Engineer: What surface of the target does the binder cover?

Analyst: A patch of helix, strand and loop, mostly toward the C-terminal end of a DUF2188 domain-containing protein from Phenylobacterium. Every structure and outcome here is a computed prediction, with no laboratory measurement behind it.

Engineer: The target sequence is: MRTIEIVPAEGGWMVRSDAVENDLFFKSGASAESAAIRLAQGLADAGEHSDVQIYLRDGSLARRFTVPSIKRLEDVMALEMA

The starting antibody Fv is: VH: QVQLQESGPGLVKPSETLSLTCTVSGGSVSSSNYFWGWIRQPPGKGLEWIGSIYNGRTTYYNPSLKSRVTISVDTSKNQFSLKMNSMTAADTAVYYCARSPALTVEDSGRVVMTPFSYWGQGTLVTVSS VL: QSALTQPPSVSGAPGQRVAISCTGSSANIGAGPYVHWYQQLPRTAPKLLIYGNKGRASGVPDRFSGSQSGTSASLVITGLQPEDEADYFCQSLDVSLNAAVFGTGTKVTVL

In silico complex, binder last:
């Protein structure tokens, strides 16, 4: 499972993840959230679940949700038996 | 290739606690792609699922055993463990650890167990005075 | 949690067909979860044989087949071989509990 965090930064918001080499800066929380969802969907298409965590400016956790990689049993078992 | 190996005592006294450990190689016990389960088989009898742990933290237990079972993970040793309190002669069995791939159900996003694809060799636990 | 019901034993001569039933309820097989099958040779761990009602695990010959209908499932072995003598278990899921449920087991004897 990959972690994607949206954290406050000076003048905006930062998207952080172990799936990207560099932190991504955004001026608005809406843009940061859209980018985090696009990253999570890209990871899901590649077979990885993502845990998205969104923080408030005071450092508290505002929202947390999972973007799943949805697979059929046949596909899961093909990888398992490979 | 993933391999699982049970370890622990082969003899437990009545009323005492069973403690078993499963050592995993070739995979990670904290992966969100798998459930890690304990299944037992009394001699000459069938298989009984005891419980499973998902993502290193979410546990599911057989309702008939839930009150006396705890499953946990030690990520630093890549192990998961079973504790079962108040052992009786009826708990004498071969105990297996096993791995089940996780499946995310398309409509709900719920994560469920699938078949147990890899099993340990099993360890006999006898409950006797 | 009730086990899935299987016949205690079935038998057949080499080359013949045997069928093993697995009967559950609306709480498990009837609610839509897949049925899986395991082969257990004497003094060994169970080995996955059939997954998802009908998928064969790696290395399982096509003389093993599975099916599911309503609250029941079936494993069929055609062209029975001496090495097929083993115990066979079905397994499903209680959906509401996310709890694995095994069948009572069937001994297959090759005559």
């Amino acid at each position: 499972m990959r972690t994607i965090e949206i954290v406050p930064a000076e003048g905006g918001w930062m998207v952080r993840s172990d799936a990207v080499e560099n932190d991504l800066f955004f001026k608005s929380g809406a843009s940061a959230e859209s980018a985090a969802i696009r990253l999570a969907q890209g990871l899901a298409d590649a077979g990885e679940h993502s845990d998205v965590q969104i923080y408030l400016r005071d450092g508290s956790l505002a929202r947390r949700f999972t973007v799943p990689s949805i697979k059929r049993l046949e596909d899961v078992m093909a990888l398992e038996m490979a | 290739q993933v391999q699982l190996q049970e370890s622990g005592p082969g003899l437990v006294k009545p009323s005492e606690t069973l403690s078993l450990t499963c050592t995993v190689s070739g995979g990670s016990v904290s992966s969100s792609n798998y459930f890690w389960g304990w299944i037992r088989q009394p001699p000459g009898k069938g298989l009984e699922w005891i419980g499973s742990i998902y993502n290193g933290r979410t546990t599911y237990y057989n309702p008939s055993l839930k009150s006396r079972v705890t499953i946990s993970v030690d990520t630093s040793k890549n192990q998961f463990s079973l504790k079962m309190n108040s052992m009786t002669a009826a708990d004498t069995a071969v105990y297996y650890c096993a791995r089940s791939p996780a499946l995310t159900v398309e409509d709900s996003g719920r994560v469920v167990m699938t078949p147990f694809s890899y099993w340990g060799q099993g360890t006999l636990v006898t409950v006797s005075s | 949690q009730s086990a899935l019901t299987q016949p205690p034993s079935v038998s057949g001569a080499p080359g013949q067909r045997v069928a093993i039933s697995c009967t559950g309820s609306s709480a498990n097989i009837g609610a839509g979860p897949y049925v899986h099958w395991y082969q257990q040779l004497p003094r060994t761990a169970p080995k996955l044989l059939i997954y998802g009602n009908k998928g064969r695990a790696s290395g399982v010959p096509d003389r093993f087949s599975g099916s599911q209908s309503g609250t029941s499932a079936s494993l069929v072995i055609t062209g029975l071989q001496p090495e097929d003598e083993a115990d066979y278990f079905c397994q499903s899921l209680d959906v509401s509990l996310n709890a694995a449920v095994f069948g009572t087991g069937t001994k297959v004897t090759v005559l």

Analyst: H: and L: mark its heavy and light chains, and target residues have no prefix. Numbering runs sequentially along each chain. The starting design has no reliable pose, so its contacts are unknown.

Engineer: What verdict would you give H:L103Y, in CDR-H3?

Analyst: Neutral; predicted binding is flat. The larger, aromatic side chain leaves the pose unsettled.

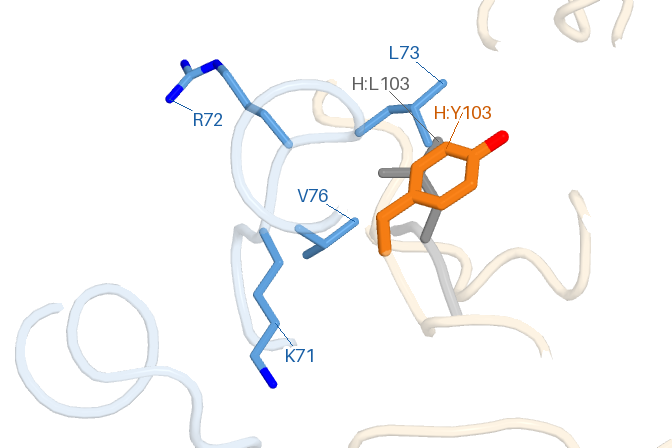
H:L103Y near target Lys71, Arg72, Leu73 and Val76, with the old side chain gray, the new one orange and the target blue. Each close-up shows one of several predicted models, with close polar atoms joined by dashes; the text goes by what most predictions agree on, which may be fewer bonds.

Engineer: How does binding shift, if at all, with H:R57M+H:Y118F, in CDR-H2 and CDR-H3?

Analyst: It isn't predicted to shift. Removing a charge and a hydroxyl yields no dependable pose.

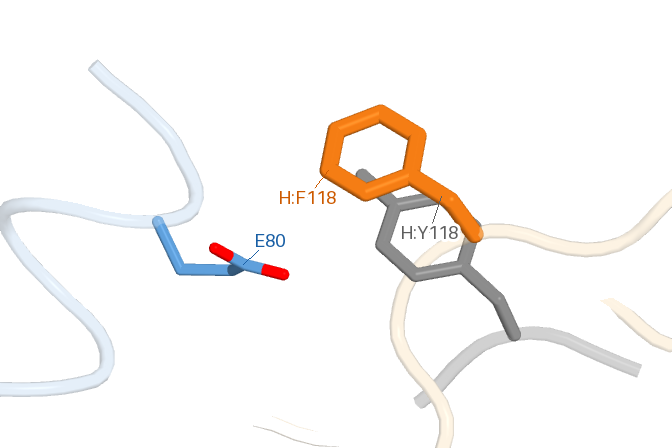
H:Y118F beside target Glu80.

Engineer: Does L:Y51N, in the framework, enhance binding?

Analyst: No, it reduces predicted binding. Trading an aromatic ring for a small amide may sacrifice packing surface, but neither pose is firm enough to tell.

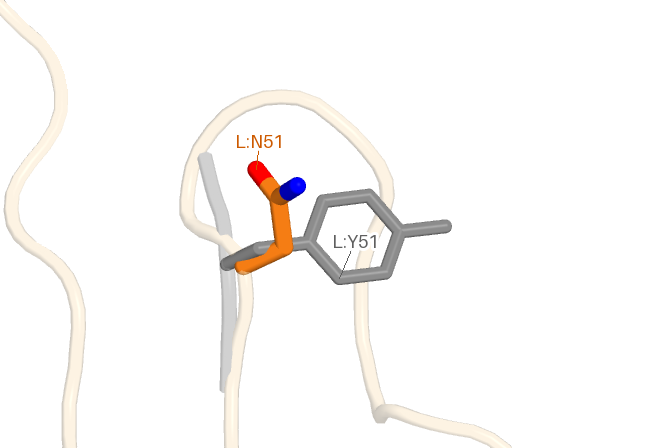
L:Y51N, with the old binder laid onto the new pose and no target residue close enough to draw.

Engineer: What is the expected outcome of H:R57A alone?

Analyst: Probably unchanged binding, and the pose stays uncertain. The starting design remains the current lead.

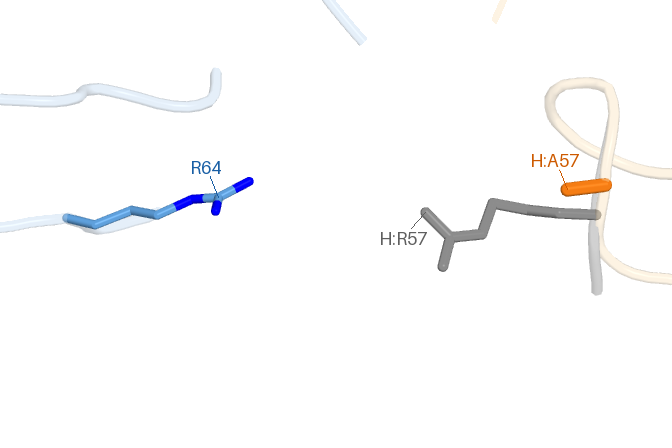
H:R57A near target Arg64.

Engineer: What happens if we go with H:V112F, in CDR-H3?

Analyst: Predicted binding improves greatly, and this becomes the current lead. A confident pose emerges, with H:Phe112 against Thr66 and Pro68. The ring plausibly reaches a surface that valine is too short to cover, helping the loop settle.

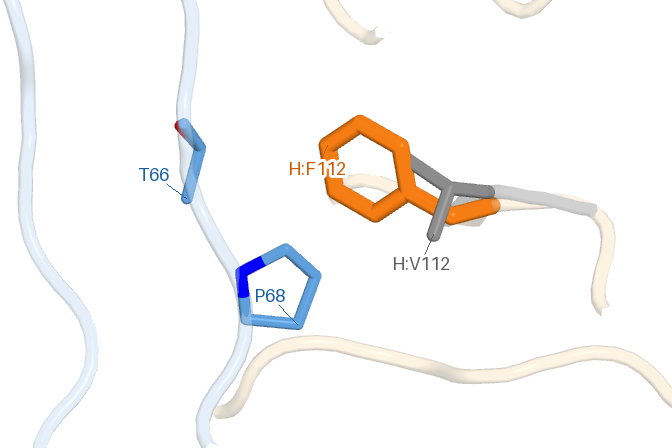
H:V112F with target Thr66 and Pro68, the old binder laid onto the new pose.

Engineer: In that lead, L:Tyr51 rests on Met77. Your verdict on L:Y51F?

Analyst: Neutral; modelled binding is flat, so the lead stands. Phenylalanine touches Glu74, Met77 and Met81, and H:Arg110 gains a hydrogen bond to Thr66, but H:Val105 and H:Phe112 slip off Pro68. Given the asparagine result, the ring seems to matter more than the hydroxyl.

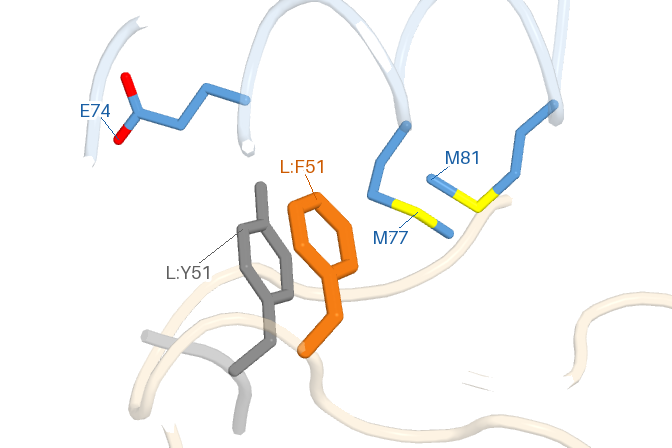
L:Y51F among target Glu74, Met77 and Met81.

Engineer: H:Arg99, in CDR-H3, forms a salt bridge with Glu80. How does binding shift with H:R99S?

Analyst: It shifts far downward in the prediction, and the pose is no longer reliable. Serine has neither the reach nor the charge to pair with Glu80, which suggests that the bridge anchors the loop.

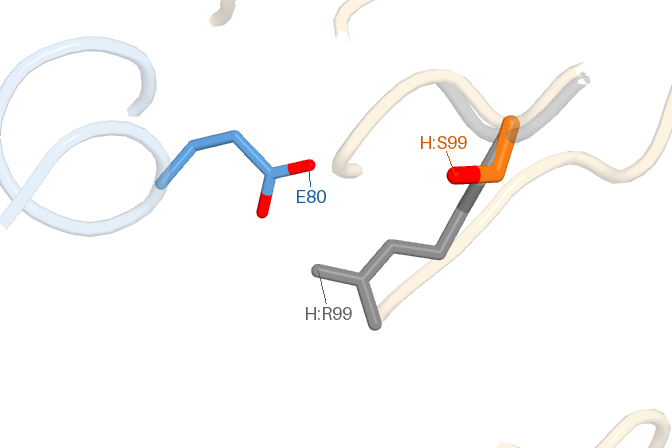
H:R99S with target Glu80, the variant laid onto the earlier design's pose.

Engineer: Nearby, H:Pro101 lies against Val76 and Glu80. Does H:P101E enhance binding?

Analyst: No, it sharply reduces predicted binding, and again no firm pose remains. A carboxylate here would probably repel Glu80 and suit Val76 poorly. Losing proline may also loosen the loop.

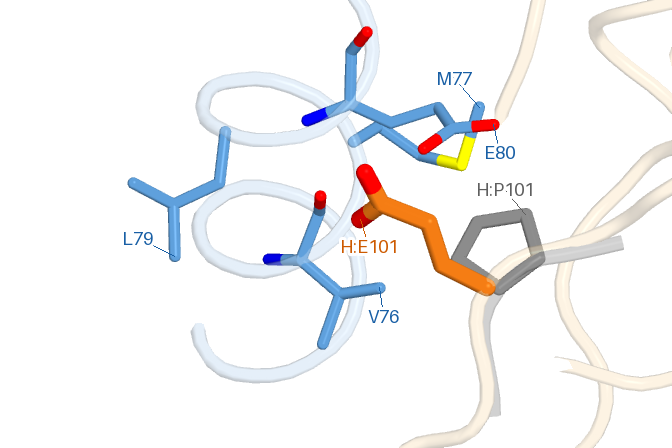
H:P101E with target Val76, Met77, Leu79 and Glu80, the variant laid onto the earlier design's pose.

Engineer: H:Ser117, also in CDR-H3, touches Glu80 and hydrogen-bonds to it. What is the expected outcome of H:S117R?

Analyst: Probably unchanged binding, so it isn't kept. Arginine lies along Glu80 and Met81 without forming a salt bridge, and serine's hydrogen bond goes. Elsewhere, H:Glu106 pairs with Arg72, H:Arg110 bonds to Thr66 and H:Pro101 reaches Met77, while H:Thr104 loses its backbone bond to Arg72. The gains and losses may cancel.

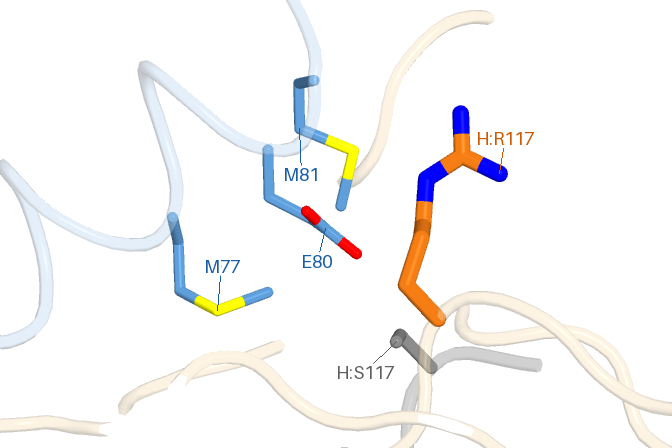
H:S117R beside target Met77, Glu80 and Met81.

Engineer: L:Gly32, in CDR-L1, has no consistent target contact. What happens with L:G32I?

Analyst: Computed binding improves, making this the current lead. Isoleucine only brushes Phe65, Thr66 and Pro68. L:Pro33 now meets Gln41 and H:Pro101 meets Met77, though H:Val105 leaves Pro68. The benefit may come from a stiffer loop as well as from added nonpolar surface.

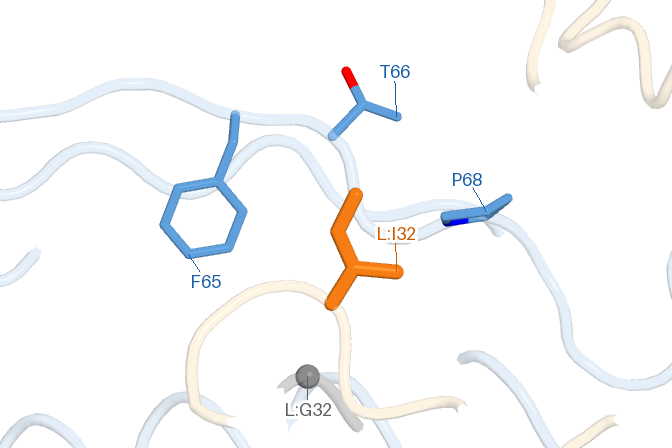
L:G32I near target Phe65, Thr66 and Pro68.

Engineer: In the same loop, L:Ala27 grazes Arg63. What verdict would you give L:A27Q?

Analyst: Favourable; predicted binding goes up, and the swap joins the lead. Glutamine hydrogen-bonds to Arg63, probably because its longer side chain brings an acceptor within reach of the guanidinium group.

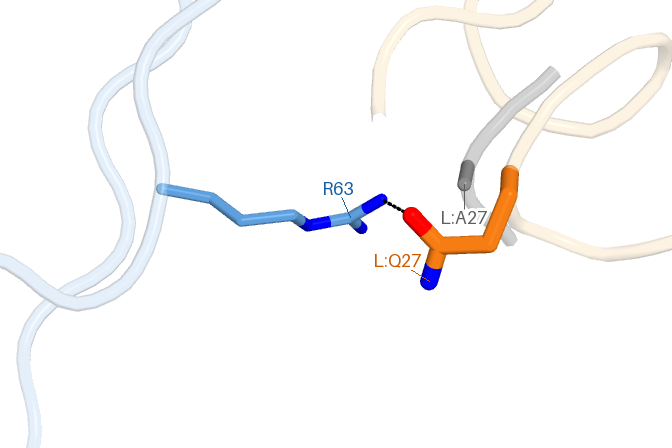
L:A27Q beside target Arg63.

Engineer: H:Asp107, in CDR-H3, touches Met1 and hydrogen-bonds to its backbone. How does binding shift with H:D107L?

Analyst: No real shift is predicted, and aspartate stays. Leucine makes no lasting target contact, so the link to the target's N-terminus appears to contribute little.

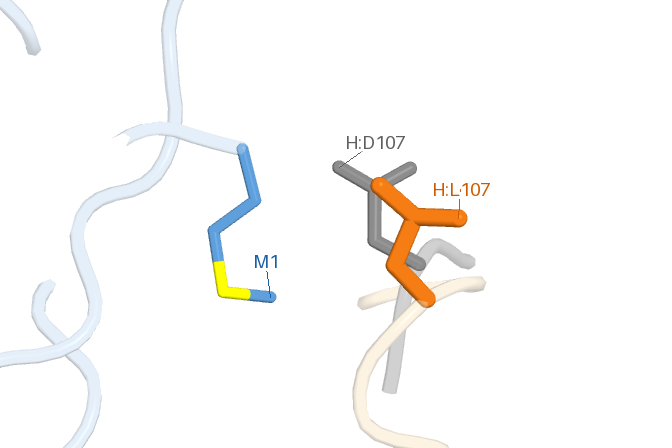
H:D107L near target Met1.

Engineer: Further along that loop, H:Arg110 makes only glancing contact with Thr66. Does H:R110L enhance binding?

Analyst: Yes, it enhances modelled binding and is carried forward. Leucine settles against Thr66, although H:Asp107 stops packing against Met1. A compact nonpolar group likely fits threonine's methyl better than a long, charged one.

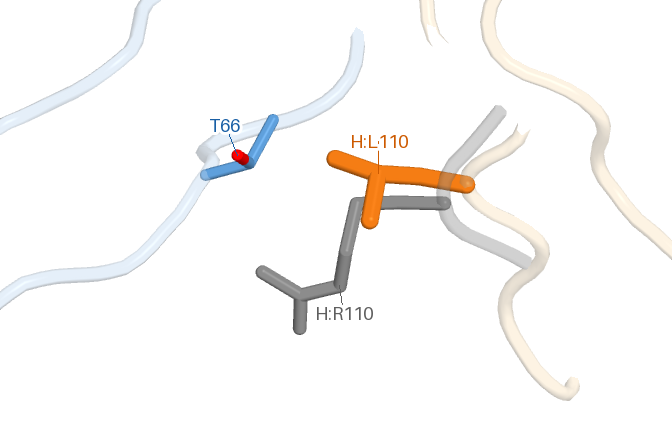
H:R110L beside target Thr66.

Engineer: L:Tyr51 still rests on Met77. What is the expected outcome of L:Y51F in this lead?

Analyst: Probably unchanged binding once more, so tyrosine stays. Phenylalanine again touches Glu74, Met77 and Met81, while H:Glu106 loses a hydrogen bond to His49. Either ring seems adequate beside these methionines.

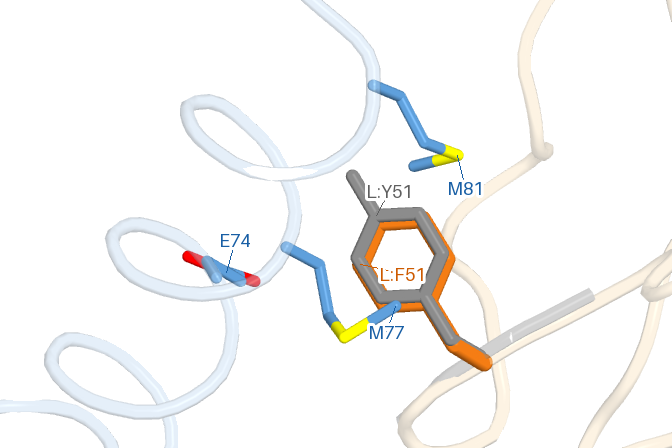
L:Y51F with target Glu74, Met77 and Met81.

Engineer: H:Leu103 now sits against Pro68, Arg72 and Leu73. What happens with H:L103R?

Analyst: Predicted binding gets much weaker, and the swap is dropped. Arginine gives up those contacts and just skims Val76. The hydrogen bonds from H:Glu106 to His49 and from the L:Ser26 backbone to Arg63 also vanish. A positive charge is probably unwelcome on a nonpolar patch beside Arg72. The earlier tyrosine was uncharged, but without a settled pose it says little about fit.

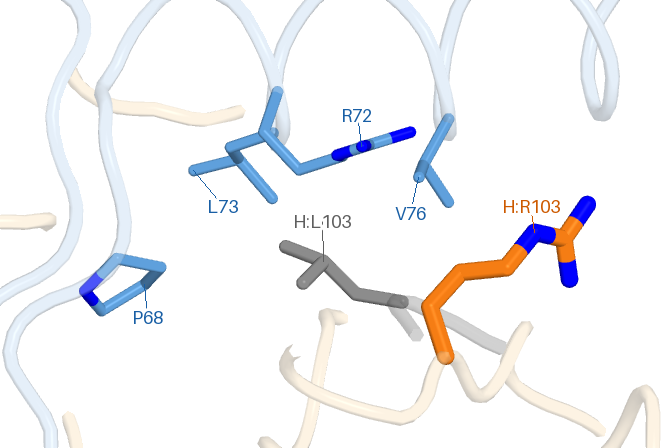
H:L103R near target Pro68, Arg72, Leu73 and Val76.

Engineer: H:Val105 in CDR-H3 touches His49, and L:Val95 in CDR-L3 touches Phe65. Your verdict on H:V105I+L:V95P?

Analyst: Favourable; computed binding goes up, and the pair enters the lead. H:Ile105 spans Met1, His49 and Pro68, and L:Pro95 keeps the Phe65 contact, while H:Glu106 loses its bond to His49. Isoleucine may fill more space and proline may steady its loop, but neither is tried alone, so the credit can't be divided.

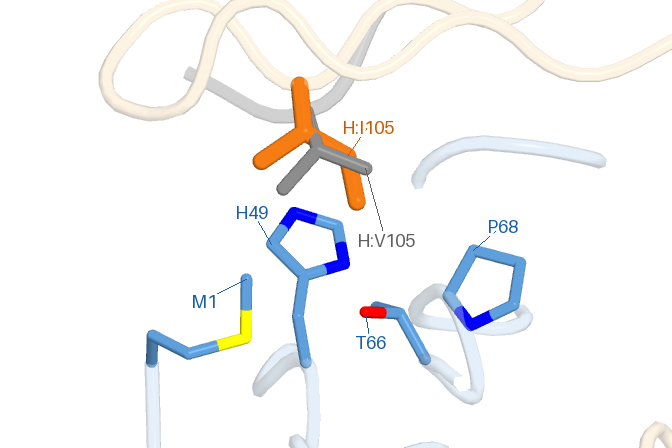
H:V105I among target Met1, His49, Thr66 and Pro68.

Engineer: Which design comes out best overall?

Analyst: That one, carrying H:V105I+H:R110L+H:V112F+L:A27Q+L:G32I+L:V95P. It has a confident pose and is predicted to bind far better than the start.

Its sequence is: VH: QVQLQESGPGLVKPSETLSLTCTVSGGSVSSSNYFWGWIRQPPGKGLEWIGSIYNGRTTYYNPSLKSRVTISVDTSKNQFSLKMNSMTAADTAVYYCARSPALTIEDSGLVFMTPFSYWGQGTLVTVSS VL: QSALTQPPSVSGAPGQRVAISCTGSSQNIGAIPYVHWYQQLPRTAPKLLIYGNKGRASGVPDRFSGSQSGTSASLVITGLQPEDEADYFCQSLDPSLNAAVFGTGTKVTVL

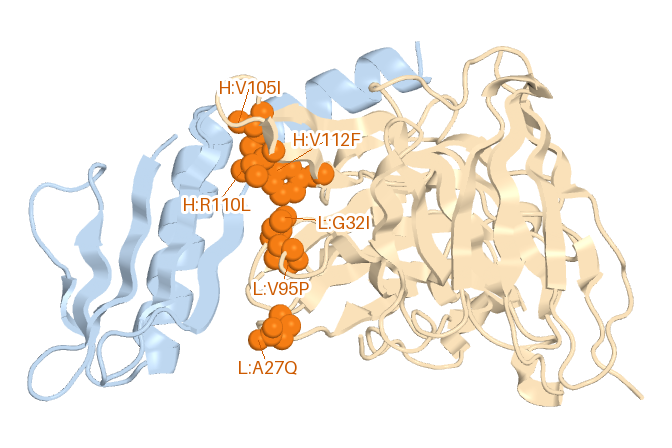
The whole final complex, with the target pale blue, the binder pale orange and side chains that differ from the start as orange spheres.

Engineer: So what does this target want from a binder?

Analyst: The predictions favor nonpolar cover over Phe65, Thr66 and Pro68: an aromatic ring at H:112, aliphatic side chains at H:110 and L:32, and possibly isoleucine at H:105 with proline at L:95.

Along the C-terminal helix, they favor leucine at H:103, proline at H:101, an aromatic ring at L:51 and arginine at H:99 to pair with Glu80. L:Tyr34, though never varied, also packs here and bonds to the backbone of Pro68 and Ile70.

Near Arg63, they favor glutamine at L:27, although in the final model it is the L:Ser26 backbone that clearly bonds to that arginine.

They argue against removing the Glu80 salt bridge, shrinking L:51 to a small polar residue, or placing an acid at H:101 or a base at H:103, each beside a like charge on the target.